The starting design is a 65-residue, three-helix minibinder modelled against a transcriptional repressor from the Terrabacteria group, possibly just one domain of it.

Target sequence: MKRNTVQKQIILEAIRKLDSHPTVDEVYEEVHELHPSISKVTVYRDLYQLADNHDIQRVMLPGELARYDTRLDHHYHFKCKVCGAIFDINADDVADEAAMDKKVEQKYGFKVDKHDVTFLGICPNCQKKLST

Starting binder: NRKEEIFAEILELKIRFLYSKDPRERRRLAKEIFDKLDELDEEEQDEIIAILQRVAIIIANELNQ

Here is the predicted structure of the unmutated complex.
């Protein structure tokens, strides 16, 4: 129990440090470099348990491996079609979420519990590389 | 062979896990999966974890359609 708490903290710090919505393999590589005794199965197990406990979010974008994020509030994503990087977008920056839900309810008669948005395009870094 | 039998067992458990809506059953199945993963060597673990992640994508697509 106490050992598992320390392992989970190591994994949480790895996710925060990567700041990239890492996959299991990316978390493992980060953790393993400083903690060679921690196996990939341990990382896989701990990520499952942290997500099941709602300590982290499992991000399941269409066609993507599961990714992990310590950010728990509702937000949107952007995926770069060139480099594959995934970025957070604050929903309040780009939308009035309540107004969107209300328009759907009014027009179609549904009761909306949630919505998700993922943008696809070319990130600033890849736009810069393509322009040179 | 023994590797193929263990892989098949893990895969069956994962499919049952992915379709289960009962939190207690999901946790029990997850424990069974992790216990079987611990029986495998490192190379076998890497291989099956990749398969399980791809199965999760496939089933998520099925459930969302």
């Amino acid at each position: 129990m106490k050992r598992n708490t320390v392992q989970k903290q190591i994994i949480l710090e790895a996710i925060r440090k990567l700041d990239s919505h890492p996959t299991v393999d990316e978390v493992y590589e980060e953790v393993h470099e400083l903690h060679p005794s921690i196996s990939k199965v341990t990382v896989y197990r701990d990520l499952y348990q942290l997500a099941d406990n709602h300590d982290i979010q499992r991000v399941m974008l269409p066609g993507e491996l599961a990714r992990y994020d310590t950010r728990l509030d509702h937000h949107y994503h952007f995926k770069c079609k060139v480099c594959g990087a995934i970025f957070d977008i604050n929903a309040d920056d780009v939308a009035d979420e309540a107004a969107m839900d209300k328009k759907v309810e009014q027009k179609y008669g549904f009761k909306v519990d949630k919505h998700d948005v993922t943008f696809l395009g070319i990130c600033p870094n890849c736009q810069k590389k393509l322009s040179t | 062979n023994r590797k193929e039998e263990i892989f098949a067992e893990i895969l069956e458990l994962k499919i049952r896990f992915l379709y289960s809506k009962d939190p207690r059953e999901r946790r029990r199945l997850a424990k069974e999966i992790f216990d079987k993963l611990d029986e495998l060597d490192e190379e076998e673990q890497d291989e099956i974890i990749a398969i399980l992640q791809r199965v999760a994508i496939i089933i998520a697509n099925e459930l969302n359609q």

The binder's Phe17 (helix 1) and Ala30, Phe34 and Leu37 (helix 2) cover a helical face formed by the target's Val41, Tyr44, Arg45 and Tyr48. From helix 3, Gln45 and Ile49 meet the same face, while Gln53 and Ile57 reach the target loop around Leu65. Salt bridges link binder Arg27, Asp38 and Asp46 to target Asp52, Arg45 and Lys40, respectively. All structures and outcomes here come from computational prediction, not measurement.

Step 1 is Phe34Leu, and predicted binding is much weaker than for the starting design. Phe34 lies against the target's Tyr44, Arg45 and Tyr48, whereas the leucine variant cannot be placed reliably. Leucine is still hydrophobic, but probably cannot replace a broad, flat ring among these large side chains.

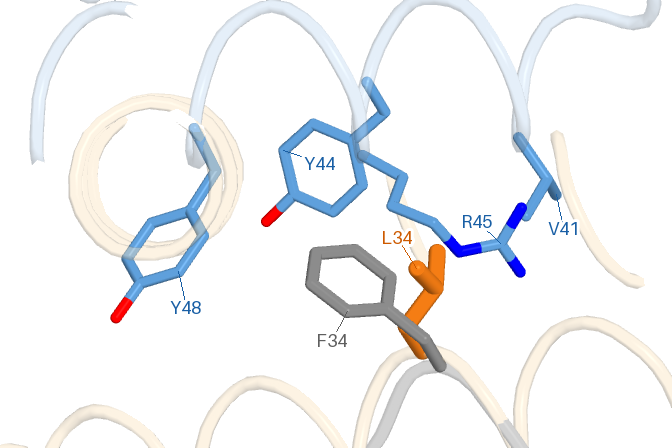
Phe34Leu overlaid on the earlier pose, with the old side chain gray, the new one orange, and target Val41, Tyr44, Arg45 and Tyr48 blue. These views use one predicted model apiece and draw its polar contacts as dashes; some don't hold up in repeat predictions, and the text doesn't count them.

Step 2, Gln53Met, is expected to reduce affinity. Gln53 rests against target Leu65, so a greasier residue might seem suitable, yet the binding mode becomes uncertain. The amide may better suit a spot that also has target Asp25 nearby.

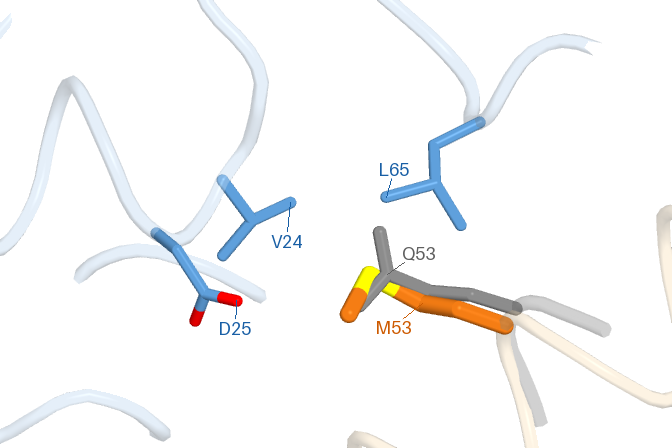
Gln53Met beside target Val24, Asp25 and Leu65.

Step 3 combines Phe17Pro, Arg27Val and Gln45Leu, and is predicted to bind far worse. The original residues contact target Tyr48, Asp52 and Val41, respectively, and no dependable complex emerges without them. Proline can distort helix 1 and valine cannot form a salt bridge, but the individual effects are not separable.

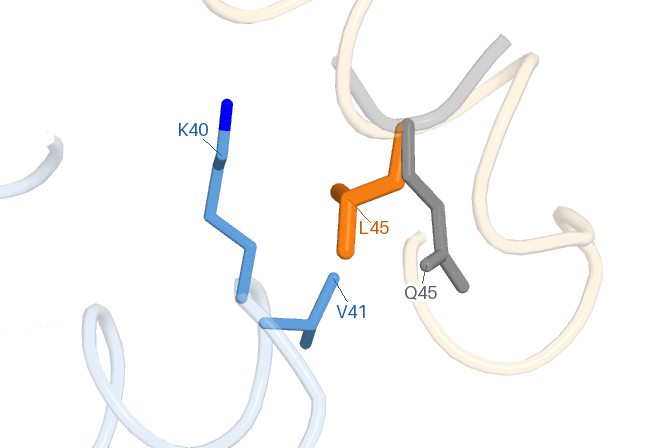
Gln45Leu superimposed on the earlier pose, near target Lys40 and Val41.

Step 4 introduces Ala60His, and predicted binding is stronger. Alanine makes no lasting contact from this part of helix 3, but the larger histidine ring reaches target Met60. Binder Gln53 also picks up target Val24. The interface appears to have been extended, and this design becomes the current lead.

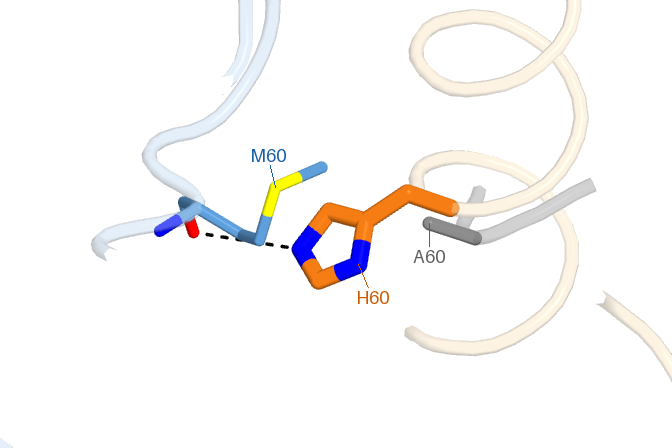
Ala60His next to target Met60.

In step 5, Phe34Met, Glu42Asp and Leu52Glu give a large predicted loss against that lead, with no trustworthy placement. Binder Glu42 only grazes target Tyr28, but Phe34 and Leu52 both press against target Tyr44. Removing a ring and adding a charge around that tyrosine plausibly spoils the hydrophobic packing.

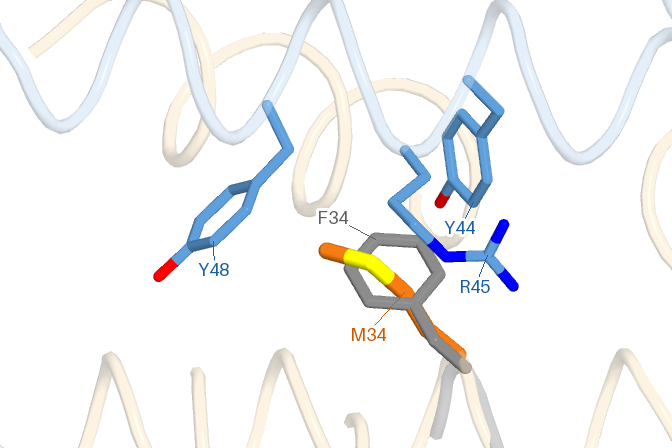
Phe34Met overlaid on the earlier pose, with target Tyr44, Arg45 and Tyr48.

Step 6 pairs Arg26Pro with Phe34Leu, and the variant is predicted to bind much more weakly. Binder Arg26 only brushes target Tyr48, which Phe34 contacts directly, and the new arrangement is uncertain. Step 1 suggests that the leucine is enough to explain this, though proline may also disturb helix 2.

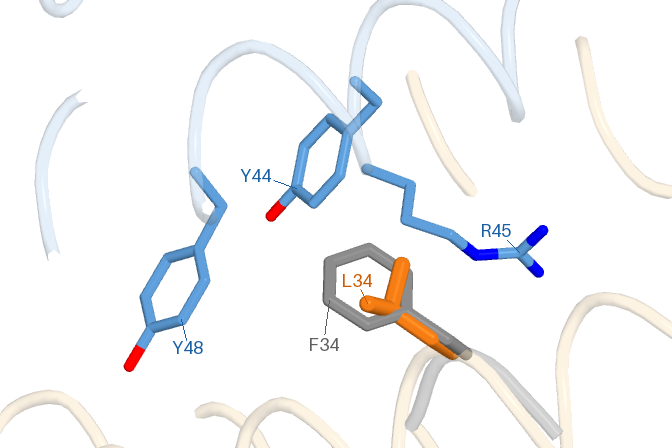
Phe34Leu among target Tyr44, Arg45 and Tyr48.

Step 7 brings Phe17Pro, Asp38Ser and Glu42Arg, which are expected to reduce affinity sharply. They remove the ring against target Tyr48 and the acid paired with target Arg45, and reverse a charge near target Tyr28. The variant has no reliable fit to inspect. A helical proline is again a suspect, though an unproven one.

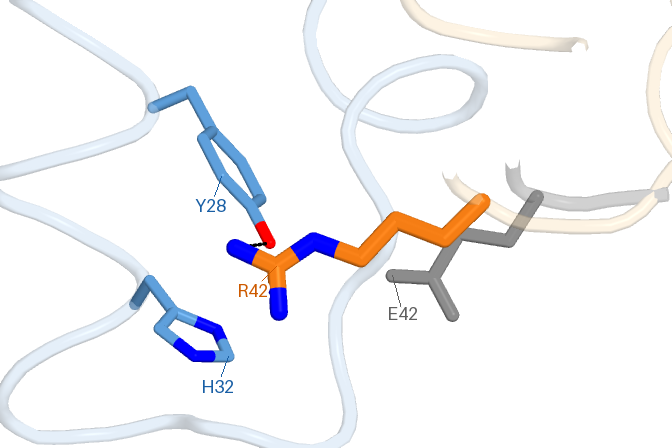
Glu42Arg near target Tyr28 and His32.

With Ile49Asp and Gln53Ser in step 8, predicted binding is far weaker. Ile49 nestles among the target's Lys40, Val41 and Tyr44, and Gln53 spans its Val24 and Leu65. The variant's position is unresolved, but burying an aspartate is probably costly even with a lysine nearby, and serine has less reach than glutamine.

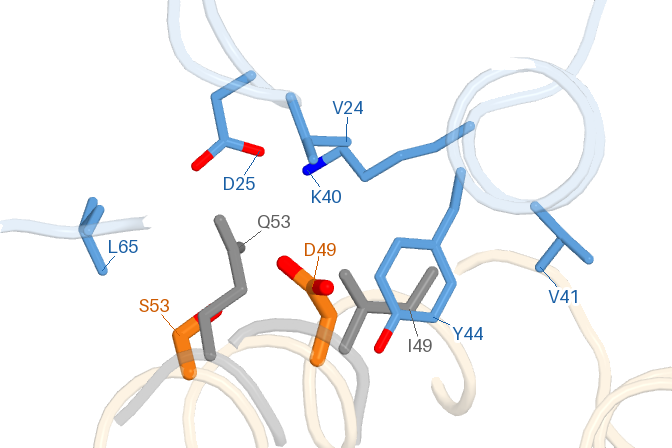
Ile49Asp and Gln53Ser on the earlier pose, with target Val24, Asp25, Lys40, Val41, Tyr44 and Leu65.

Step 9 makes Lys14Asn, Arg27Asp and Phe34Tyr, for a large predicted loss. In the current lead, Lys14 hydrogen-bonds to target Tyr44 and Arg27 pairs with target Asp52, but the variant docks without confidence. Asparagine may be too short, aspartate may repel the target's acid, and the added hydroxyl may not fit where Phe34 sits. Any of these could contribute.

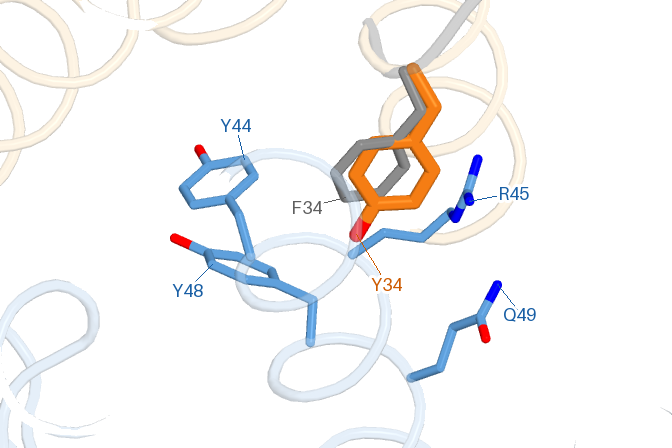
Phe34Tyr with target Tyr44, Arg45, Tyr48 and Gln49.

Step 10, Phe17Glu with Ile57Thr, is predicted to bind more tightly. Glu17 keeps the packing against target Tyr48 and adds a hydrogen bond to it. Where Ile57 lies across target Gly63, Glu64 and Leu65, Thr57 concentrates on Glu64 and hydrogen-bonds to its backbone. Binder Arg27 also gains packing against target Asp52. Either new polar contact could be helping, and both substitutions join His60 in the current lead.

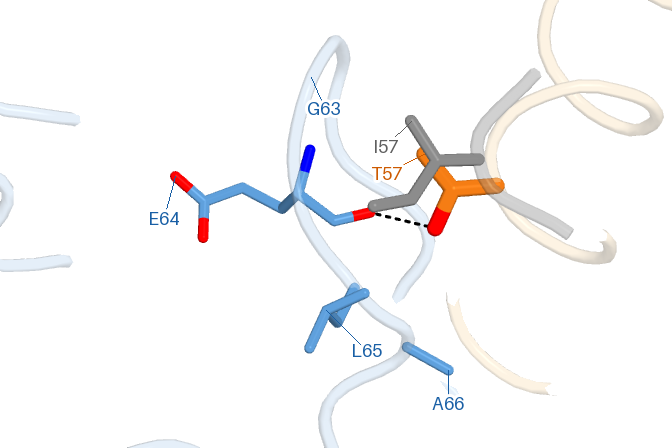
Ile57Thr against target Gly63, Glu64, Leu65 and Ala66.

Step 11 tries Arg26Lys and Asp38Leu, leaving predicted binding about the same. Position 26 goes from a glancing contact with target Tyr48 to a backbone hydrogen bond with it. Leu38 gives up the salt bridge to target Arg45 and merely skims target Val41. That bridge seems dispensable, unless the new bond compensates. Neither substitution is kept.

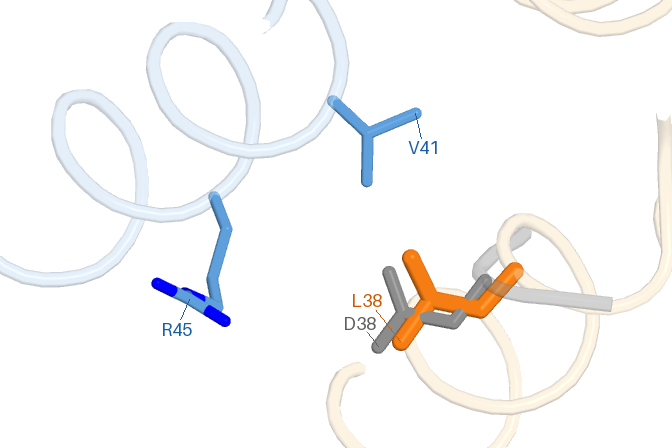
Asp38Leu near target Val41 and Arg45.

In step 12, Arg26Glu and Thr57Gln make no real difference to expected affinity. Position 26 still only grazes target Tyr48. Gln57 moves the hydrogen bond from the backbone of target Glu64 to that of Gly63, and lies against the target's Glu64 and Leu65. Elsewhere, binder Glu17 loses its hydrogen bond to target Tyr48, and binder Asp46 its bridge to target Lys40. These shifts may cancel out, and the current lead stays.

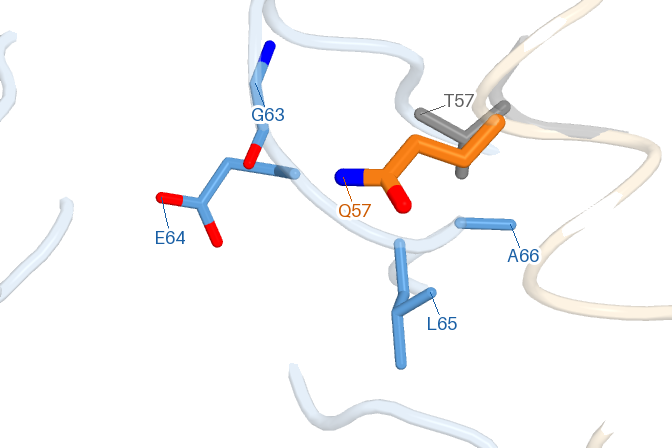
Thr57Gln beside target Gly63, Glu64, Leu65 and Ala66.

Step 13 combines Leu18Gly, Asp41Asn and Thr57Val, and is expected to enhance affinity. Binder positions 18 (helix 1) and 41 (a loop) have no persistent target contact before or after. Valine, shaped like threonine but nonpolar, trades the contacts with target Glu64 for packing against target Leu65, and binder Gln53 gains a hydrogen bond to target Asp25. Helix 3 may be better seated, but no single substitution can take the credit. All three enter the current lead.

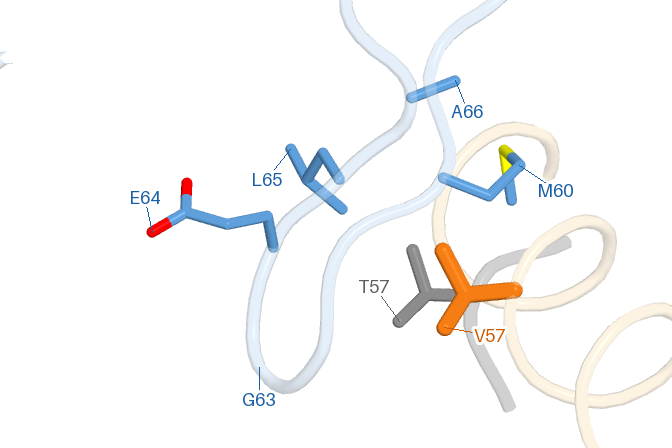
Thr57Val with target Met60, Gly63, Glu64, Leu65 and Ala66.

Step 14 makes Leu11Ile, Arg24Lys and Glu32Gln, and predicted binding is essentially unchanged. These mild swaps in helices 1 and 2 involve no steady contact with the target, before or after, and are not carried forward.

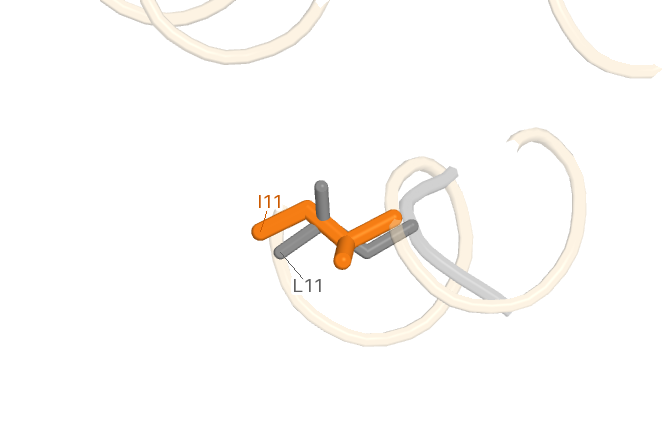
Leu11Ile, with no target residue close enough to show.

Step 15, Asn1Ser, is predicted to bind about as well as the current lead. Neither small polar residue engages the target from the binder's amino terminus, and asparagine stays.

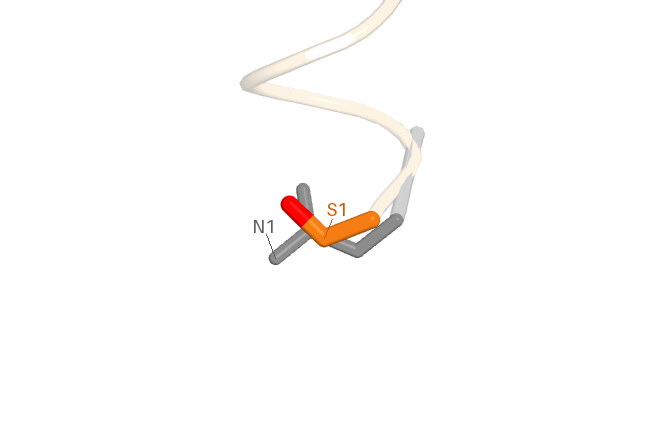
Asn1Ser, with no target residue in range.

Step 16 pairs Leu11Ile with Glu44Asp, and expected affinity holds level. Both keep their chemical character, in binder helices 1 and 3, and neither position holds a target contact in either form. The current lead is retained.

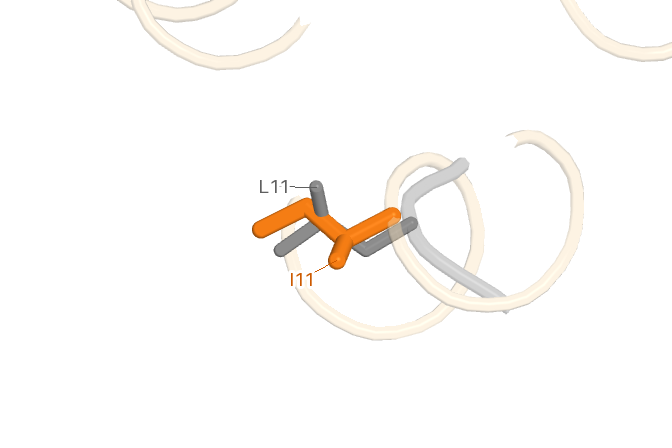
Leu11Ile, without any target residue near enough to draw.

The best design overall is the one from step 13. It carries Phe17Glu, Leu18Gly, Asp41Asn, Ile57Val and Ala60His, has a confidently modelled interface, and is predicted to bind far better than the start.

Final binder: NRKEEIFAEILELKIREGYSKDPRERRRLAKEIFDKLDELNEEEQDEIIAILQRVAVIIHNELNQ

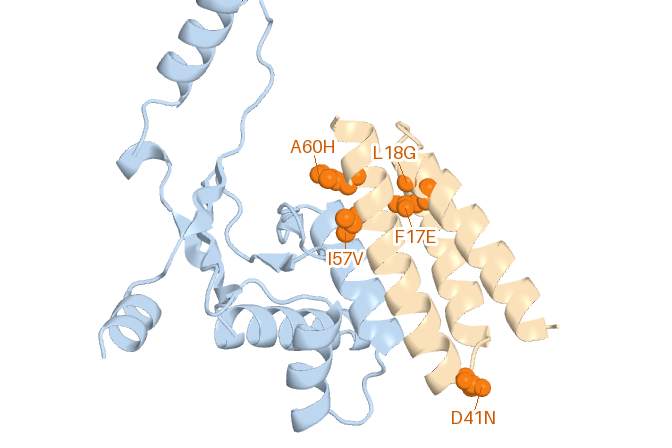
The final complex, with the target pale blue, the binder pale orange and side chains that differ from the start as orange spheres.

The predictions favor a hydrophobic core over the target's Val41, Tyr44 and Tyr48, supplied by binder Ala30, Phe34, Leu37, Ile49 and Leu52. The case for phenylalanine at 34 is clearest, since leucine alone brings a large predicted loss. Around that core, the favored design places polar partners: Glu17 for target Tyr48, Arg27 for target Asp52, Gln53 for target Asp25, and Asp46 for target Lys40, although Asp46 also sits near the like charge of target Asp25. Further along helix 3, histidine at 60 is preferred to alanine and reaches target Met60. Position 57 accepts several side chains, with valine against target Leu65 in the best combination.

The predictions argue against replacing Phe34 or Gln53. Less certainly, because these substitutions only come in groups, they also disfavor prolines in the helices, acids at binder positions 49 and 52, and the loss of Arg27. Conservative swaps away from the interface offer no clear predicted benefit on their own.